Scientist: The target is GCM10011594_07620, a UPF0102 protein from Actinomycetota. The site spans a helix, a strand and nearby loops.

The target sequence: MTATTDELGRRGEDLAVGFLERQGLVVISRNWRCREGEIDVVATDGIDQVVFCEVKTRSGTGFGTPAESVTPDKRRRLRRLAQLYLSQHVDRWVRVRFDVVAVLCRPGVPPTVEHVRAAF

The starting nanobody: QVQLQESGGGLVQAGGSLRLSCAASGTIVRNNAVGWYRQAPGKERELVAGILPRGSTDYADSVKGRFTISRDNAKNTVYLQMNSLKPEDTAVYYCAVQDLLYASSSDAGLYWGQGTQVTVSS

Colleague: All structures and binding effects here are predicted by a model, not measured in a laboratory. Each trial alters the best design so far, called the reference.

Scientist: Do the nanobody substitutions G50Y and L101R leave binding intact?

Colleague: No, they are predicted to impair it. In CDR2, Tyr50 lies against target Arg92 and Trp93, but nanobody Ser56 and Asp58 lose hydrogen bonds to that loop. In CDR3, Arg101 gives up leucine's packing against target Arg79 and Arg80, whose like charges may repel it.

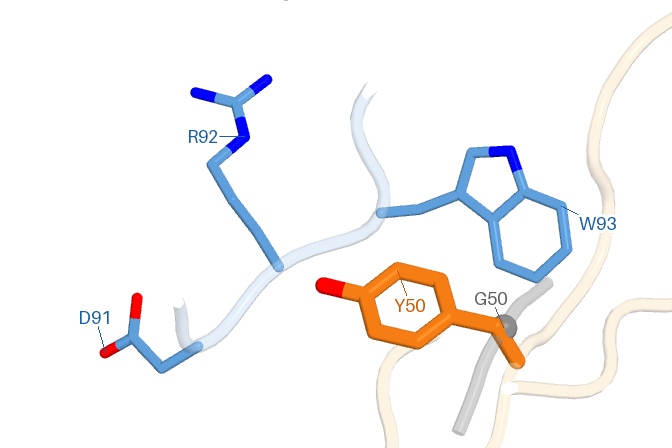
G50Y beside target Asp91, Arg92 and Trp93, with the old residue gray, the new one orange and the target blue. Here and below, any dashes link polar atoms that lie close in one sampled model; the discussion ignores those that don't recur across predictions.

Scientist: Would S56A with D99R bind more weakly than the reference, or more strongly?

Colleague: Much more weakly, the model suggests. Ala56 lacks the hydroxyl that bonds to target Asp91's backbone, and nanobody Asp58 stops packing against target Trp93. Residue 99 only grazes target Gln83 either way, though added positive charge may suit this arginine-rich site poorly.

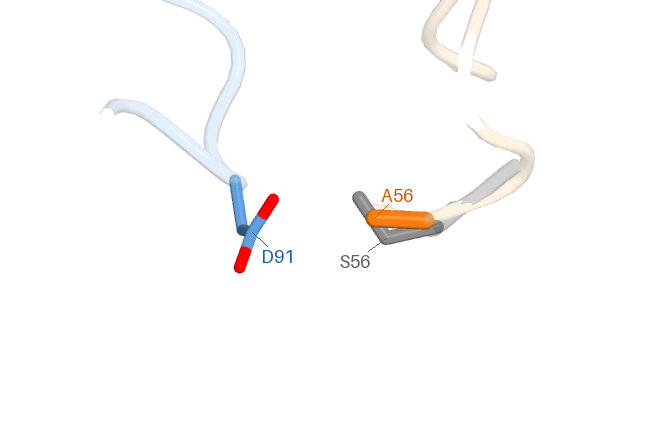
S56A beside target Asp91.

Scientist: Would S56T with L100I bind less well?

Colleague: Yes, less well by prediction. Thr56 loses the bond to target Asp91 despite retaining a hydroxyl. Ile100 trades target Ala82 and Gln83 for Leu86 and Phe98, dropping a backbone hydrogen bond to Gln83. Both new side chains branch near the backbone, which may alter the fit.

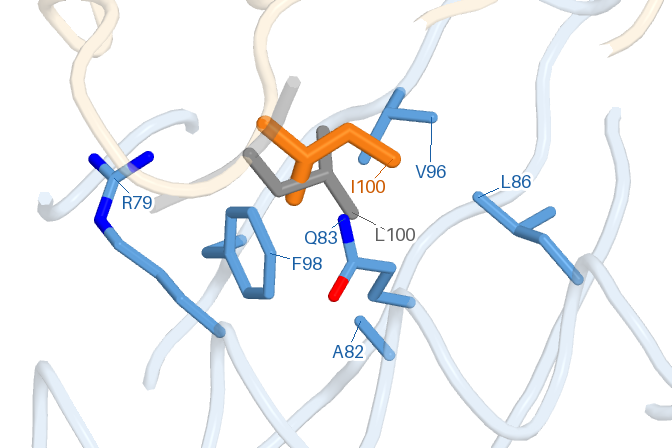
L100I among target Arg79, Ala82, Gln83, Leu86, Val96 and Phe98.

Scientist: Do G50W and S105Y disrupt association?

Colleague: Yes, severely in the model, which finds no reliable placement for the nanobody. Gly50 originally brushes target Trp93, and Ser105 brushes target Arg79 and Phe120. Two large rings may crowd the interface, but neither can be singled out.

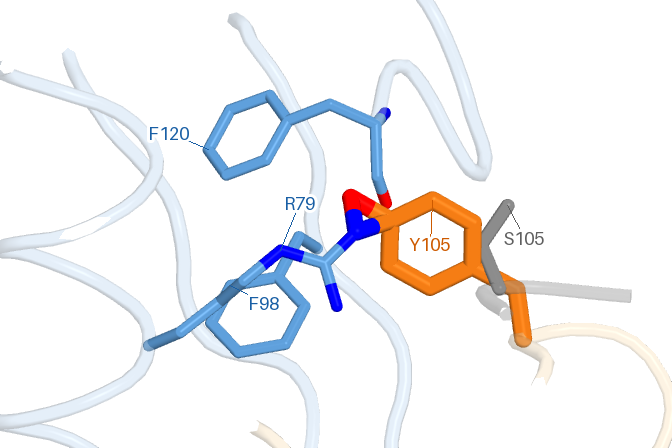
S105Y with target Arg79, Phe98 and Phe120.

Scientist: What is the net effect of R54D with L100G?

Colleague: A large predicted loss, with no trustworthy bound arrangement. Arg54 forms a salt bridge with target Asp91, which aspartate would probably repel. Glycine removes the Leu100 side chain that nestles against target Ala82, Gln83 and Val96.

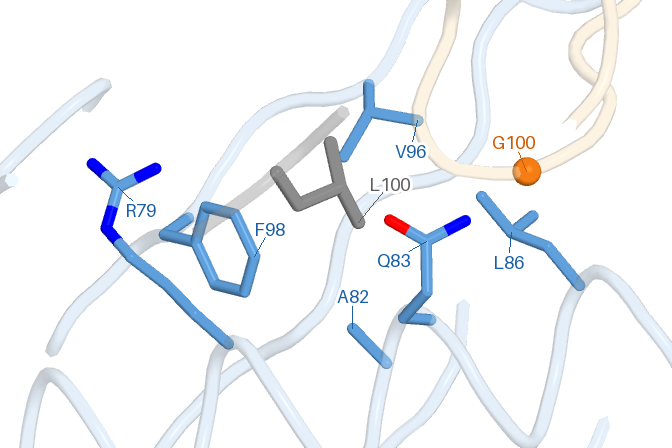
L100G laid onto the earlier design's pose, near target Ala82, Gln83 and Val96.

Scientist: Does binding survive L52F with P53T?

Colleague: It is predicted to suffer greatly. Phe52 adds target Trp93 to its contacts with Asp91 and Arg92, and Thr53 gains a hydrogen bond to target Ser87's backbone. However, nanobody Asp58 loses both its bond and its packing with Trp93, which may outweigh those gains.

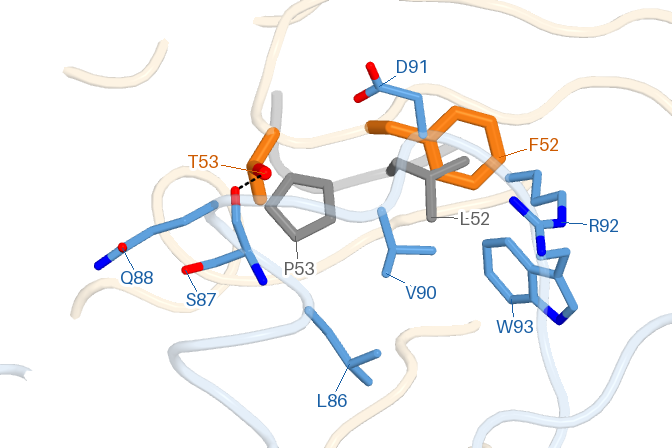
L52F and P53T near target Ser87, Asp91, Arg92 and Trp93.

Scientist: Would Y102L with A108G make binding weaker or stronger?

Colleague: Stronger, the model suggests, so this becomes the reference. Ala108 only skims target Val96, whereas Gly108 forms a backbone-to-backbone hydrogen bond with it, perhaps because CDR3 settles differently. Nanobody Asn32 also gains a bond to target Gln83. Residue 102 makes no lasting contact before or after, though it could contribute indirectly.

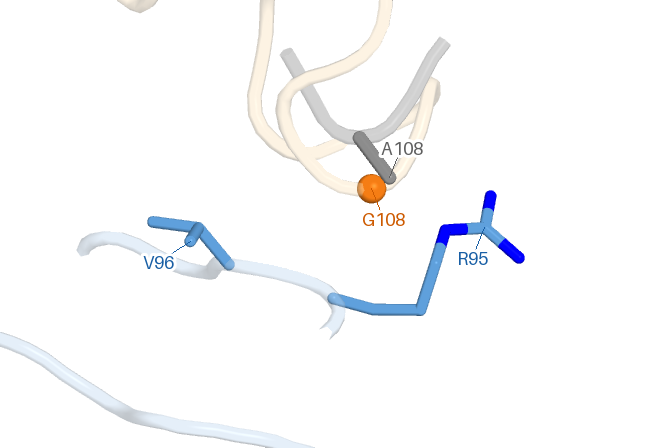
A108G beside target Arg95 and Val96.

Scientist: Would D58Y with S104W bind less well than this new reference?

Colleague: Yes, weaker binding is expected. Ser104 hardly reaches target Arg79, while Trp104 spreads across Arg79, Val96, Phe98 and Phe120. Yet Tyr58 gives up aspartate's hold on target Trp93, and nanobody Asn32 and Ala103 lose bonds to the helix. The added packing apparently cannot compensate.

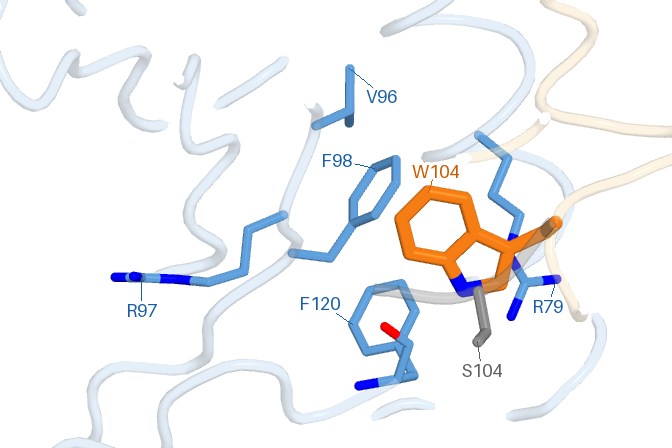
S104W near target Arg79, Val96, Phe98 and Phe120.

Scientist: Is association disrupted by G50W with Q98R?

Colleague: Yes, according to the prediction. Trp50 rests against target Trp93, while nanobody Asp58 loses its contacts there. Tyr50 also comes with a lost Asp58 bond, suggesting that bulk here displaces it. Arg98 keeps the bond to target Val94 but loses Gln83 and Leu86.

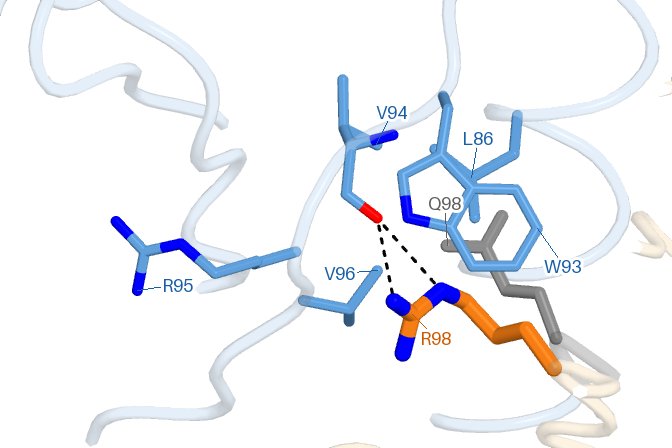
Q98R near target Leu86, Trp93 and Val94.

Scientist: What is the net result of A33P with L110D?

Colleague: A large loss in predicted binding, with no dependable docking. Ala33, in CDR1, and Leu110, in CDR3, both lie against target Trp93, and Leu110 also meets Arg95. Burying a charge beside that ring may be costly, but this trial cannot separate the substitutions.

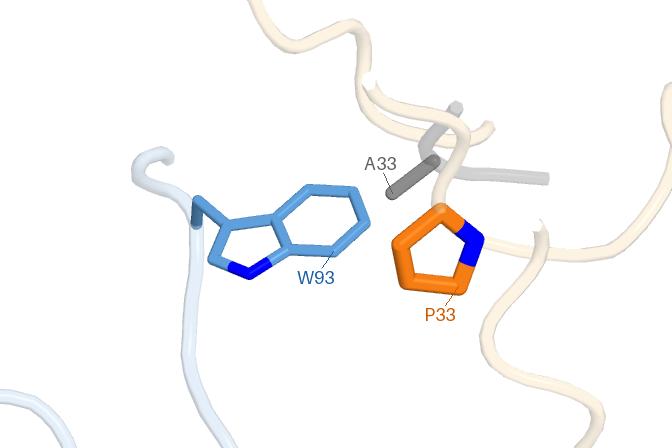
A33P beside target Trp93.

Scientist: Do D99S and D107S leave binding intact?

Colleague: No, modelled binding weakens. Residue 99 still just grazes target Gln83, while Ser107 loses the backbone hydrogen bond to target Arg95. Removing two negative charges may also reduce attraction to the site's arginines.

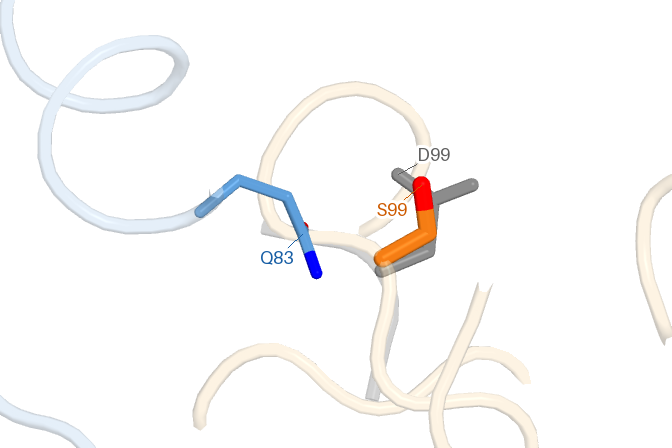
D99S beside target Gln83.

Scientist: Would A33V with D58V bind more weakly or more strongly?

Colleague: Far more weakly, by prediction. Val33 maintains packing with target Trp93, but Val58 scarcely reaches it and has no polar side chain to bond with its backbone. Nanobody Gln98 and Leu101 also lose contacts with the helix.

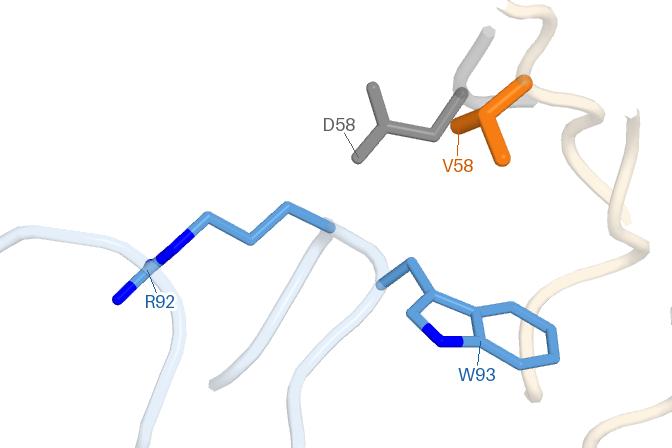
D58V beside target Arg92 and Trp93.

Scientist: Would L52P with L110H bind less well?

Colleague: Yes, far less well in the model, which cannot place it confidently. Leu52 covers target Asp91 and Arg92, and Leu110 covers Trp93 and Arg95. Proline may distort CDR2, and the more polar histidine may replace leucine poorly.

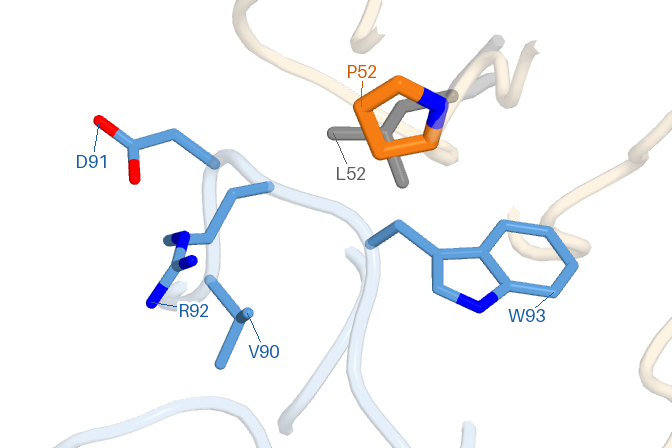
L52P with target Val90, Asp91, Arg92 and Trp93.

Scientist: Do P53T and Q98L disrupt association?

Colleague: No, they are predicted to promote it, and both enter the reference. Leu98 loses glutamine's bond to target Val94 but keeps its contacts with Gln83 and Leu86, and a nonpolar side chain may suit Leu86 better. Residue 53 has no stable contact either way. Nanobody Ser56 regains its bond to target Asp91 while Asn32 loses its own to Gln83, so contacts alone do not explain the gain.

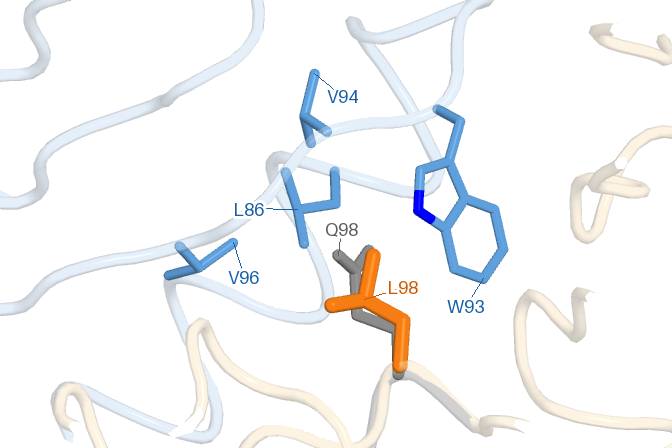
Q98L near target Leu86, Trp93, Val94 and Val96.

Scientist: What is the net effect of R54Y with G108Y?

Colleague: Essentially none is predicted, so the reference stays. Tyr54 forfeits the salt bridge to target Asp91 and bonds to Ser87 and Gln88. Tyr108 keeps the backbone bond to target Val96 and adds packing from Arg95 to Arg97 and with Gln49. Loss and gain may cancel.

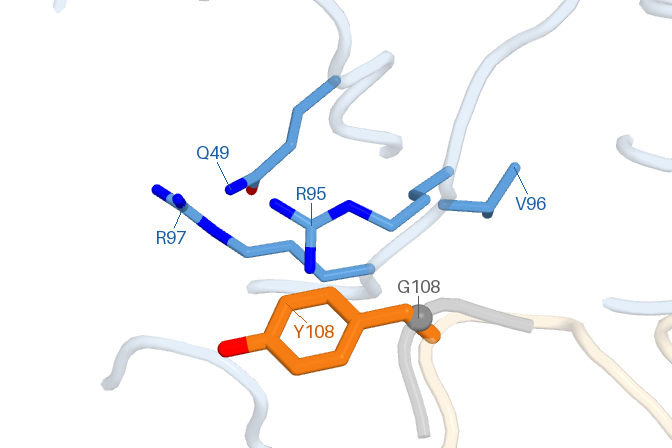
G108Y beside target Gln49, Arg95, Val96 and Arg97.

Scientist: Do A33P and S105G leave binding intact?

Colleague: Yes, and predicted binding improves, so both are kept. Pro33 sits against target Trp93 as alanine does, which casts suspicion on L110D in their earlier pairing. Gly105 sheds serine's hydrogen bonds to target Phe98 and Phe120 and its packing with Arg97 and Ala118. The contacts do not explain this improvement.

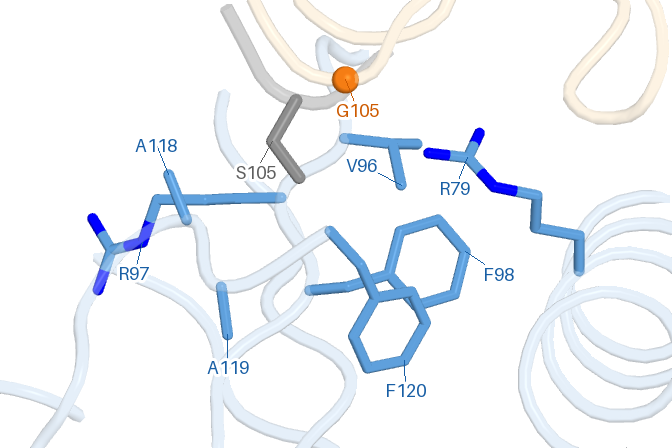
S105G near target Arg79, Arg97, Phe98, Ala118 and Phe120.

Scientist: Which design is best overall?

Colleague: The one carrying A33P, P53T, Q98L, Y102L, S105G and A108G. It is predicted to bind far better than the start, with a confidently modelled interface.

Its sequence: QVQLQESGGGLVQAGGSLRLSCAASGTIVRNNPVGWYRQAPGKERELVAGILTRGSTDYADSVKGRFTISRDNAKNTVYLQMNSLKPEDTAVYYCAVLDLLLASGSDGGLYWGQGTQVTVSS

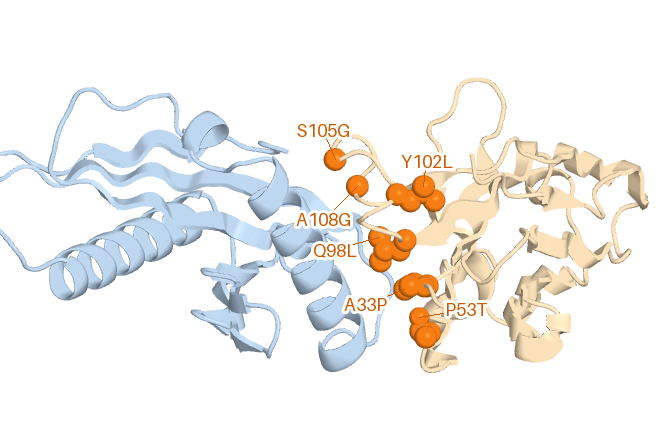
The final complex, with the target pale blue, the nanobody pale orange and side chains that differ from the start as orange spheres.

Scientist: What does this target want from a binder?

Colleague: The predictions favor surrounding target Trp93 with nonpolar and aromatic side chains: nanobody Pro33, Tyr37, Leu47, Leu52 and Leu110. Nanobody Ser56 and Asp58 supply short polar groups that bond to that loop's backbone. Along the helix, the model prefers leucines at nanobody positions 98, 100 and 101. Positions 107 and 108 hold target Arg95 and Val96 through backbone bonds, and either glycine or tyrosine can do this at 108.

Because substitutions come in pairs, individual preferences remain inferences. Still, the predictions argue against large rings at nanobody position 50, polar replacements for Leu110, stripping away Leu100's side chain, making CDR3 more positive, or adding contacts at the cost of Asp58's hold on target Trp93.